# A minibinder for maleylacetoacetate isomerase: residue-by-residue notes

The target is maleylacetoacetate isomerase from Ditrysia.

Target sequence: MAENRAILYAFWLSSCSWRVRAALHLKGIPFEERSIDIVKTNQQQTEQFRAINPAQKVPALVIDNVTLVESMAIVQYLEDTRPEPALTPKTPVLRARMRELVEVVVSGIQPLQNNGLQSQFPTTEQYTKFTRYWTDRGLQTLEDLLQKSAGEYCVGDQITLADLCLVPQVYNAVGRHALDISKYPTVSRLYEKLLKEKVFKETHPKVIKSKM

Starting binder, a 68-residue minibinder: SSEEEKLFKEALREFLDELNSSDSDSDSDSDSDSDSEDYYEFQFDFRFFLAKWNKKHGVNLLPFVVVI

In silico complex, binder last:
């Protein structure tokens, strides 16, 4: 009873939420998911949610009596406090390869496709072209980097934080931007393989939606 | 453009035809009337379809929101 389960504030279609959800599943951490509708009712814009996350975005994770925000900060905290199973390679060069891939997604693609940017464009068409272009460009960068780092996973034969970023990003590239990823053979191979992994099947957006 | 709009409607029609011909012989036309989560799932599913449709037809239709 007095066990304080972690609370993940998330949305079923949120790429950043999926990264954290997958990390929690891989580490076997029990949690309650609380849905924040960021698309229809914009619950992230309430004062109640701003008190949880000043950036007014999902995910946010309540764990160990603290509230954590930003998906990579959250996942790094989980790596520091629940090191097994490791989602980060042991060797420094492989860690660097993992971080290059993570940064392309987290810093190079995700911010440029955020819904909050739409109001900064004169038309929906301009916004749509902008987000599609930079998402596609980022996938091209990922493809080139992955040709050097990939084995069974994004970095060698170990599932890492890079895989946790890749899958939601590619899902969005197809499911939000209608992009043809077949022109990126390494990205496509990894994505299709990873979707069959237990962690990604169990955390798939449609599975999460069905539990709501 | 009028040509892009016509192609978009054609893609949407094919998507809807595929939904109706699926083995899910469910009467689902009324299940989304009050649930906005089904609306967003529909948009995402259509865009997965549109990605394939664009490739098949050699076009690059933008993934605008389908108004239902």
């Amino acid at each position: 009873m007095a066990e304080n389960r972690a609370i993940l504030y998330a949305f079923w279609l949120s790429s950043c939420s999926w990264r954290v959800r997958a990390a929690l599943h891989l580490k076997g951490i029990p949690f309650e998911e609380r849905s924040i509708d960021i698309v229809k009712t914009n619950q992230q814009q309430t004062e109640q949610f701003r008190a949880i996350n000043p950036a007014q975005k999902v995910p946010a994770l309540v764990i160990d009596n603290v509230t954590l925000v930003e998906s990579m900060a959250i996942v790094q905290y989980l790596e520091d406090t629940r090191p097994e199973p490791a989602l980060t390679p042991k060797t420094p060069v492989l860690r660097a390869r993992m971080r290059e891939l993570v940064e392309v997604v987290v810093s190079g693609i995700q911010p440029l496709q955020n819904n909050g940017l739409q109001s900064q464009f004169p038309t929906t068409e301009q916004y749509t072209k902008f987000t599609r272009y930079w998402t596609d460009r980022g996938l091209q960068t990922l493809e080139d980097l992955l040709q050097k780092s990939a084995g069974e996973y994004c970095v060698g034969d170990q599932i890492t934080l890079a895989d946790l970023c890749l899958v939601p990003q590619v899902y969005n590239a197809v499911g939000r931007h209608a992009l043809d990823i077949s022109k990126y053979p390494t990205v496509s191979r990894l994505y299709e393989k990873l979707l069959k992994e237990k962690v990604f099947k169990e955390t798939h957006p449609k599975v999460i939606k069905s539990k709501m | 453009s009028s040509e892009e709009e016509k192609l978009f409607k054609e893609a949407l029609r094919e998507f809807l035809d595929e939904l109706n011909s699926s083995d899910s012989d469910s009467d689902s036309d009324s299940d989304s009337d009050s649930d906005s989560e089904d609306y967003y799932e529909f948009q995402f599913d259509f865009r997965f379809f549109l990605a394939k449709w664009n490739k098949k037809h050699g076009v690059n239709l933008l993934p605008f929101v389908v108004v239902i």

Everything said here about structure and binding comes from computational prediction; none of it was measured.

## The second helix of the binder

Step 1 tested R47H, in the second helix. In the R47H variant, the binder's hold on the target was predicted to be stronger, so His47 was carried into the parent sequence. Arg47 had rested against the target's Gly175 and Arg176. His47 lay against Gly175 and Ala178 instead, and its side chain formed a hydrogen bond to the backbone of Gly175. A likely reason is charge: arginine sat beside another arginine, while histidine is mostly neutral. The gain came despite lost contacts elsewhere, where binder residues Ser36 and Tyr40 left the target's Lys40 and Leu50 left Ala178.

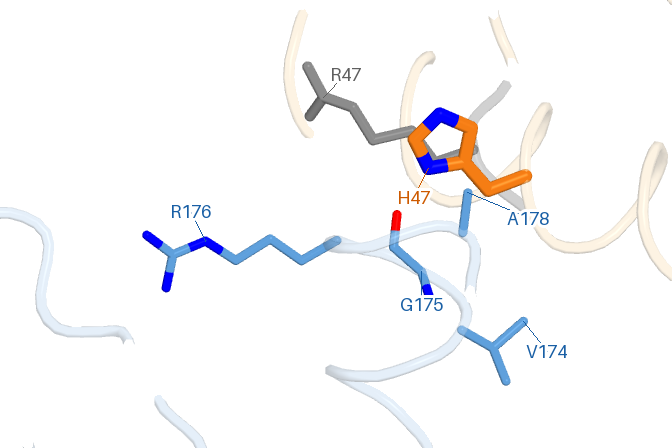
Close-up of R47H, with the old side chain in gray, the new one in orange and the target's Val174, Gly175, Arg176 and Ala178 in blue. Throughout, dashed lines are the polar contacts of just the one model drawn; the text counts only contacts that most of the models share.

Step 2 combined D45Y, in the second helix, with P63L, in the C-terminal loop. Relative to the parent sequence, D45Y/P63L was predicted to make the binder a far poorer binder of the target, and neither mutation was kept. Asp45 had formed a salt bridge with the target's Lys206, and Pro63 had touched Ala178. The variant could not be placed on the target with any confidence, so there are no new contacts to compare. Tyrosine has no negative charge to offer Lys206, which may have contributed, but the pair was tested together and the share of each mutation is unknown.

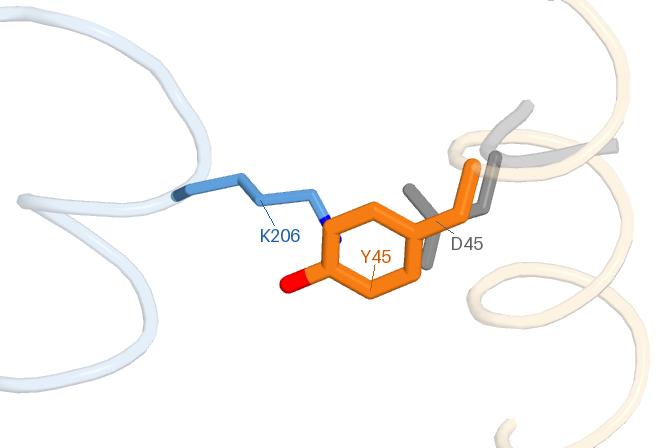
Close-up of D45Y, the variant laid onto the earlier design's pose, with the target's Lys206.

Step 3 tested A51H, further along the second helix. Predicted binding by the A51H variant resembled that of the parent sequence, which stayed as it was. Ala51 had only grazed the target's Val174; His51 lay against both Val174 and Ile181. The contacts do not explain why this larger footprint brought no predicted gain.

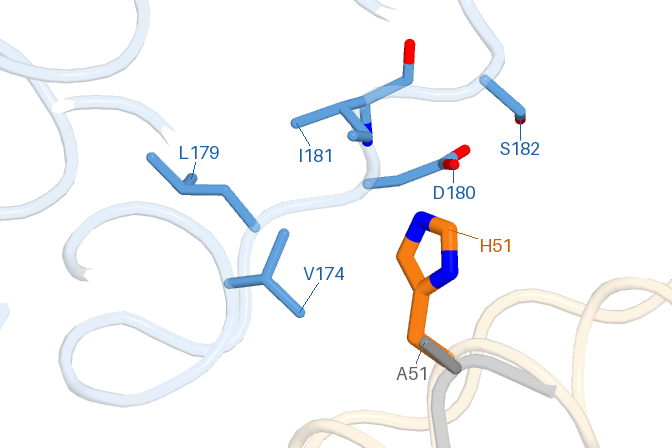
Close-up of A51H, with the target's Val174, Leu179, Asp180, Ile181 and Ser182.

## The first helix of the binder

Step 4 tested K6R, in the first helix. So, the K6R variant versus the parent sequence: the two were predicted to bind about the same, and Lys6 stayed. Neither side chain made a lasting contact with the target, and both carry a positive charge, so a neutral result is unsurprising.

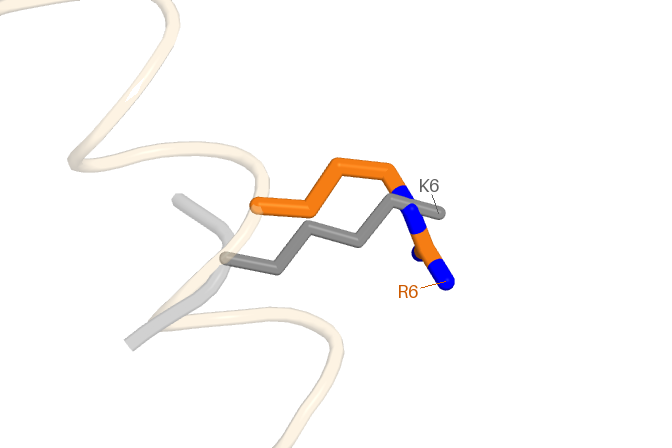
Close-up of K6R, where no target residue is close enough to be drawn.

Step 5 tested L12K, also in the first helix. In the L12K variant, the binder's hold on the target was predicted to be stronger, and Lys12 joined His47 in the parent sequence. Neither Leu12 nor Lys12 held any contact with the target, so any benefit had to be indirect. The predicted pose shifted. His47 gained a side-chain hydrogen bond to the backbone of the target's Arg176, and Leu50 settled against Ala178. Glu41 came to lie against Lys206 but lost its salt bridge with that residue and its contact with Trp12. These mixed changes do not show why lysine helped.

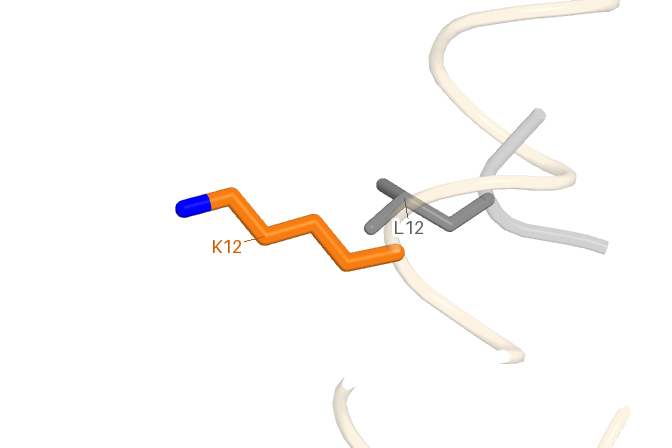
Close-up of L12K, where no target residue is close enough to be drawn.

## The start of the second helix

Step 6 combined E37D and Y40L, near the start of the second helix. Relative to the parent sequence, E37D/Y40L was predicted to make the binder a better binder of the target, and both mutations were carried forward. The binder's Glu37 had lain against the target's Phe11 and Trp12, uncomfortably near the target's own Asp37, which is also negative. The binder's new Asp37 formed a hydrogen bond to Trp12 and rested on Trp12 and Lys209. Tyr40 had touched only Val39, whereas Leu40 reached Phe11, Trp12, Leu13 and Val39. A nonpolar leucine probably suits this largely hydrophobic patch, though the two mutations were never separated. The change had costs: Glu41 left Lys209, the backbone of Val66 lost a hydrogen bond to Arg176, and Val67 left Asn115.

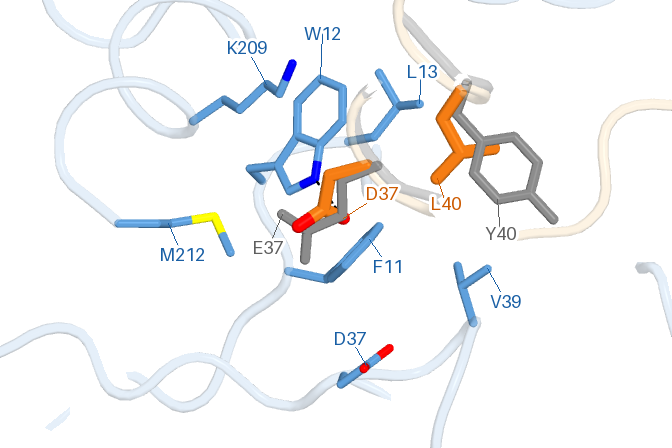
Close-up of E37D/Y40L, with the target's Phe11, Trp12, Leu13, Asp37, Val39, Lys209 and Met212.

## The loops and the C-terminal tail

Step 7 combined S32D, in the loop before the second helix, with V67S, in the tail. Predicted binding by the S32D/V67S variant trailed that of the parent sequence by a wide margin, and both mutations were dropped. Position 32 held no lasting contact before or after. Val67 had lightly touched the target's Val39 and Asn115, and Ser67 touched nothing. The pose also shifted: His47 lost its hydrogen bond to the backbone of Arg176, and Leu50 and Ala51 left Ala178. New contacts from Glu41 to Lys209 and from Phe64 to Thr128 and Arg132 did not make up for this. Serine offers less nonpolar surface than valine, a possible factor, but the pair cannot be untangled.

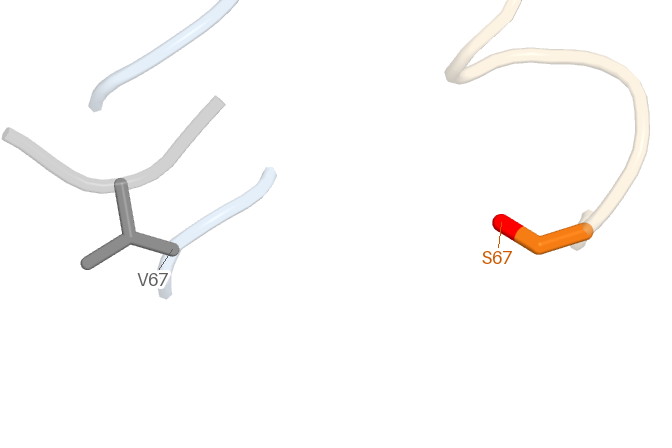
Close-up of V67S, the old binder laid onto the new pose, where no target residue is close enough to be drawn.

Step 8 combined F64Y and I68Y, both in the tail. So, the F64Y/I68Y variant versus the parent sequence: the variant was predicted to bind more weakly, and it was set aside. Phe64 had brushed the target's Arg176; Tyr64 instead lay against Glu125 and formed a hydrogen bond to it. Ile68 had rested on Phe11 and Leu13, with its backbone hydrogen-bonded to Asn115. Tyr68 kept Leu13, added Val39 and Arg176, and formed a side-chain hydrogen bond to the backbone of Leu13, but lost Phe11 and Asn115. Once more His47 lost its hydrogen bond to the Arg176 backbone, and Leu50 and Ala51 left Ala178. Swapping a nonpolar isoleucine for a bulkier, more polar tyrosine may have disturbed the fit, though F64Y could share the blame.

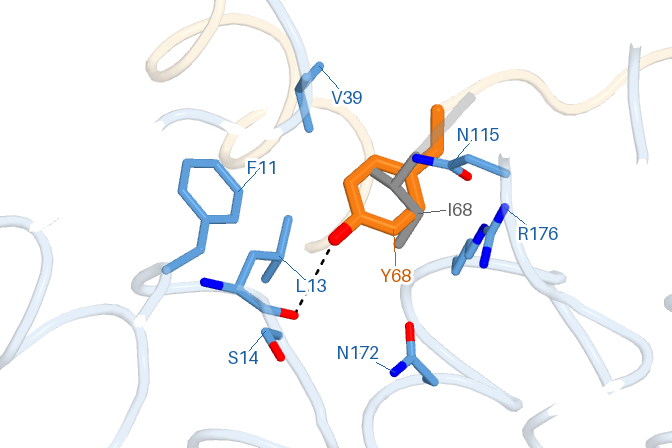
Close-up of I68Y, the old binder laid onto the new pose, with the target's Phe11, Leu13, Ser14, Val39, Asn115, Asn172 and Arg176.

Step 9 tested L62Q, in the C-terminal loop. In the L62Q variant, the binder's hold on the target was predicted to be far weaker, and Leu62 stayed. Leu62 had spread across the target's Glu125, Thr128, Lys129 and Arg132. Gln62 kept only Arg132, through a hydrogen bond. The likely reason is that polar glutamine gave up leucine's nonpolar packing. Leu40 also left Phe11, His47 lost its bond to the Arg176 backbone, and Leu50 left Ala178.

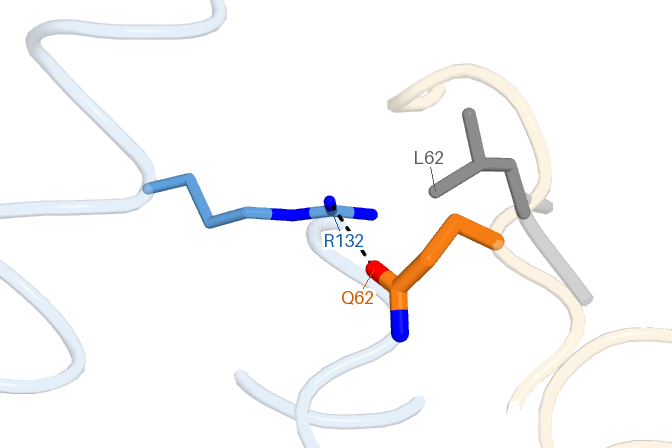
Close-up of L62Q, the old binder laid onto the new pose, with the target's Arg132.

Step 10 combined A51S, in the second helix, with L61W, in the C-terminal loop. Relative to the parent sequence, A51S/L61W was predicted to make the binder a far poorer binder of the target, and neither was kept. Ala51 had rested on the target's Ala178; Ser51 only skimmed Val174. Leu61 had lightly touched Arg132, and Trp61 touched nothing. The pose shifted, with the same three losses at Leu40, His47 and Leu50 as in step 9. Tryptophan's bulk may have forced the shift, but this step alone cannot separate it from A51S.

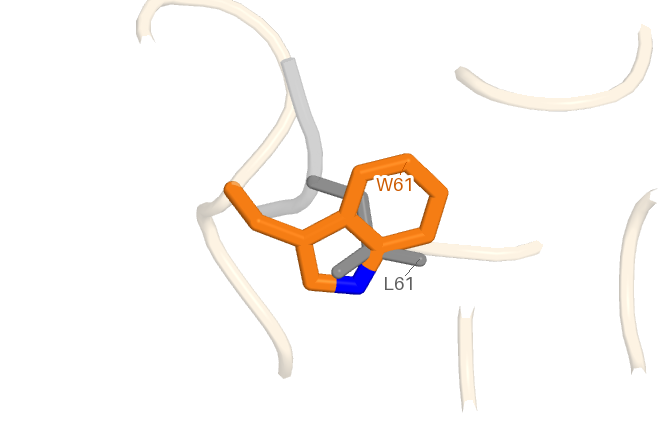
Close-up of L61W, the old binder laid onto the new pose, where no target residue is close enough to be drawn.

Step 11 tested V66A, in the tail. Predicted binding by the V66A variant trailed that of the parent sequence by a wide margin, so Val66 stayed. Val66 had lain against the target's Arg176, and Ala66 made no lasting contact, probably because its side chain is smaller. Nearby, Leu62 left Thr128 and Val65 left Tyr127.

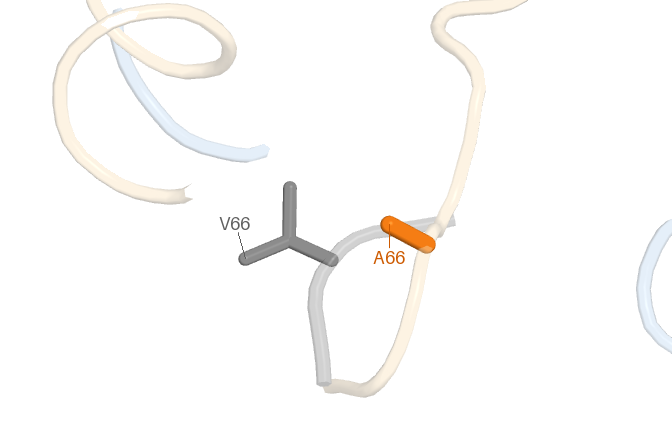
Close-up of V66A, the old binder laid onto the new pose, where no target residue is close enough to be drawn.

## The second helix and the loop beside it

Step 12 tested D45P, in the second helix. So, the D45P variant versus the parent sequence: the variant was predicted to bind far more weakly, and Asp45 stayed. As in step 2, the salt bridge to the target's Lys206 was given up and no trustworthy placement emerged. Loss of the negative charge fits both results, although proline also tends to disrupt helices, so this was not a clean test of charge.

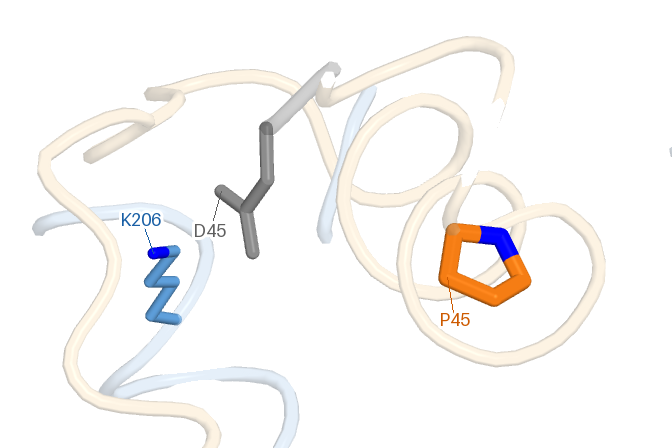
Close-up of D45P, the variant laid onto the earlier design's pose, with the target's Lys206.

Step 13 combined F48I, in the second helix, with P63N, in the C-terminal loop. In the F48I/P63N variant, the binder's hold on the target was predicted to be far weaker, and both were rejected. Phe48 had rested on the target's Tyr171, Val174 and Gly175; Ile48 lost Tyr171. Pro63 had covered Thr128, Arg132, His177 and Ala178, and Asn63 held none of them. Glu41 regained a salt bridge with Lys206, but that did not offset the rest. Both swaps reduced nonpolar contact, a plausible shared cause.

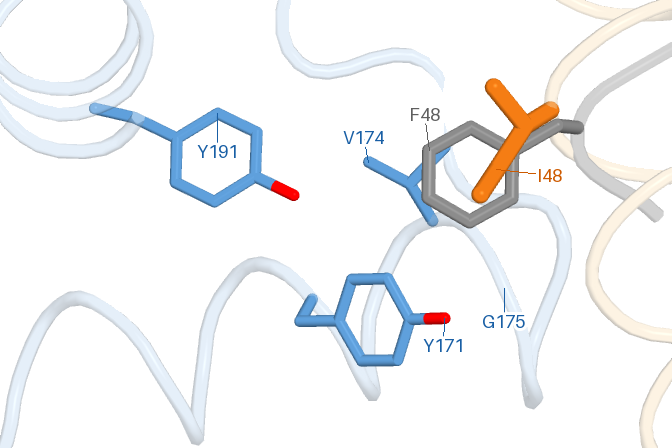
Close-up of F48I, with the target's Tyr171, Val174, Gly175 and Tyr191.

Step 14 tested L61T, in the C-terminal loop. Relative to the parent sequence, L61T was predicted to make the binder a far poorer binder of the target, and Leu61 stayed. Leu61's light touch on the target's Arg132 disappeared, the pose shifted, and the losses at Leu40, His47 and Leu50 returned. Threonine is smaller and more polar than leucine, but so slight a direct contact does not explain so large a drop.

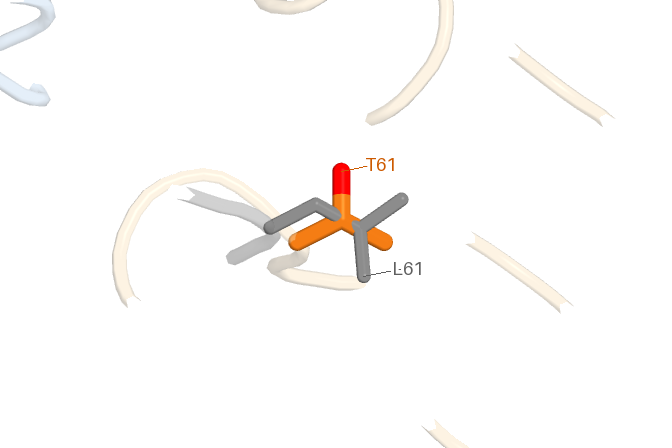
Close-up of L61T, the old binder laid onto the new pose, where no target residue is close enough to be drawn.

Step 15 tested L61F, at the same position. Predicted binding by the L61F variant trailed that of the parent sequence, and it was not kept. Phe61 grazed Arg132 much as Leu61 had. The changes fell on its neighbors: Leu62 left Glu125 and Lys129 for His177, and Pro63 left Thr128. The larger aromatic ring may have nudged them.

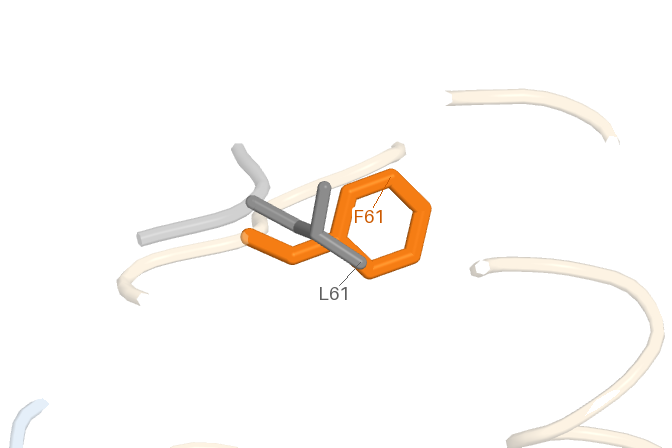
Close-up of L61F, where no target residue is close enough to be drawn.

Step 16 tested F48W, in the second helix. So, the F48W variant versus the parent sequence: the variant was predicted to bind far more weakly, and Phe48 stayed. Trp48 kept the target's Tyr171 and Val174, added Val170 and Tyr191, and formed a side-chain hydrogen bond to the backbone of Tyr171, but lost Gly175. Meanwhile His47 lost its bond to the Arg176 backbone, and Leu50 and Ala51 left Ala178. Tryptophan's extra size may have cost more around it than it gained.

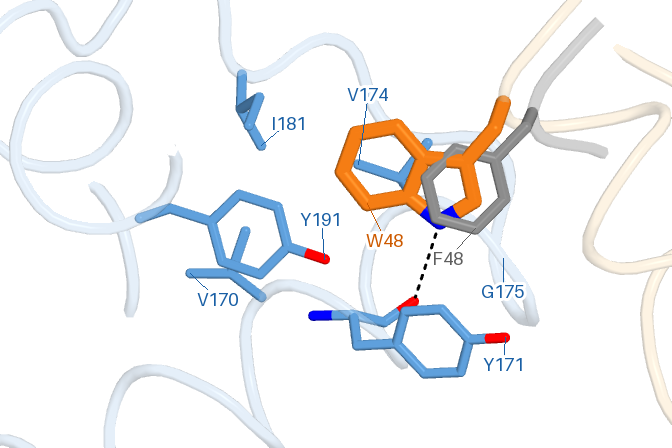
Close-up of F48W, with the target's Val170, Tyr171, Val174, Gly175, Ile181 and Tyr191.

## The assembled interface

The best design overall was the one reached at step 6, carrying R47H, L12K, E37D and Y40L. It was predicted to bind far better than the starting binder.

Best design: SSEEEKLFKEAKREFLDELNSSDSDSDSDSDSDSDSDDYLEFQFDFHFFLAKWNKKHGVNLLPFVVVI

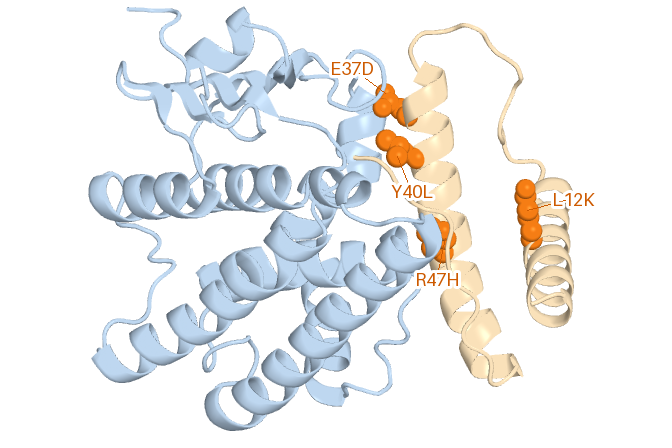
The whole final complex, with the target in pale blue, the binder in pale orange and the side chains that differ from the start as orange spheres.

## What this target wants from a binder

The predictions favor a second helix that is acidic where it meets the target's lysines and nonpolar where it meets the hydrophobic patches. Asp45 should keep its negative charge for Lys206; both replacements fared badly, though one came with P63L and the other was a proline. Asp37 and Leu40 are favored as a pair around Phe11, Trp12, Leu13 and Val39. At position 47, histidine is preferred to arginine beside Arg176.

Phe48 appears to need its own size: tryptophan alone was predicted to be far worse, as was isoleucine, though alongside P63N. Position 51 tolerated histidine, while serine was tried only with L61W.

In the C-terminal loop, the predictions favor leucine at 62, where a polar side chain was costly, and valine at 66, where alanine was too small. Leucine is also favored at 61, since threonine and phenylalanine each lowered predicted binding on their own. Pro63, Phe64, Val67 and Ile68 are best left alone for now, because their replacements were tested only in pairs.

Residues away from the interface still matter: K6R was neutral, but L12K helped without touching the target. Finally, new contacts are no guarantee. Several poorer variants gained some while losing the His47 hydrogen bond to Arg176 or the Leu50 contact with Ala178, so a mutation is best judged by what it does to the whole interface.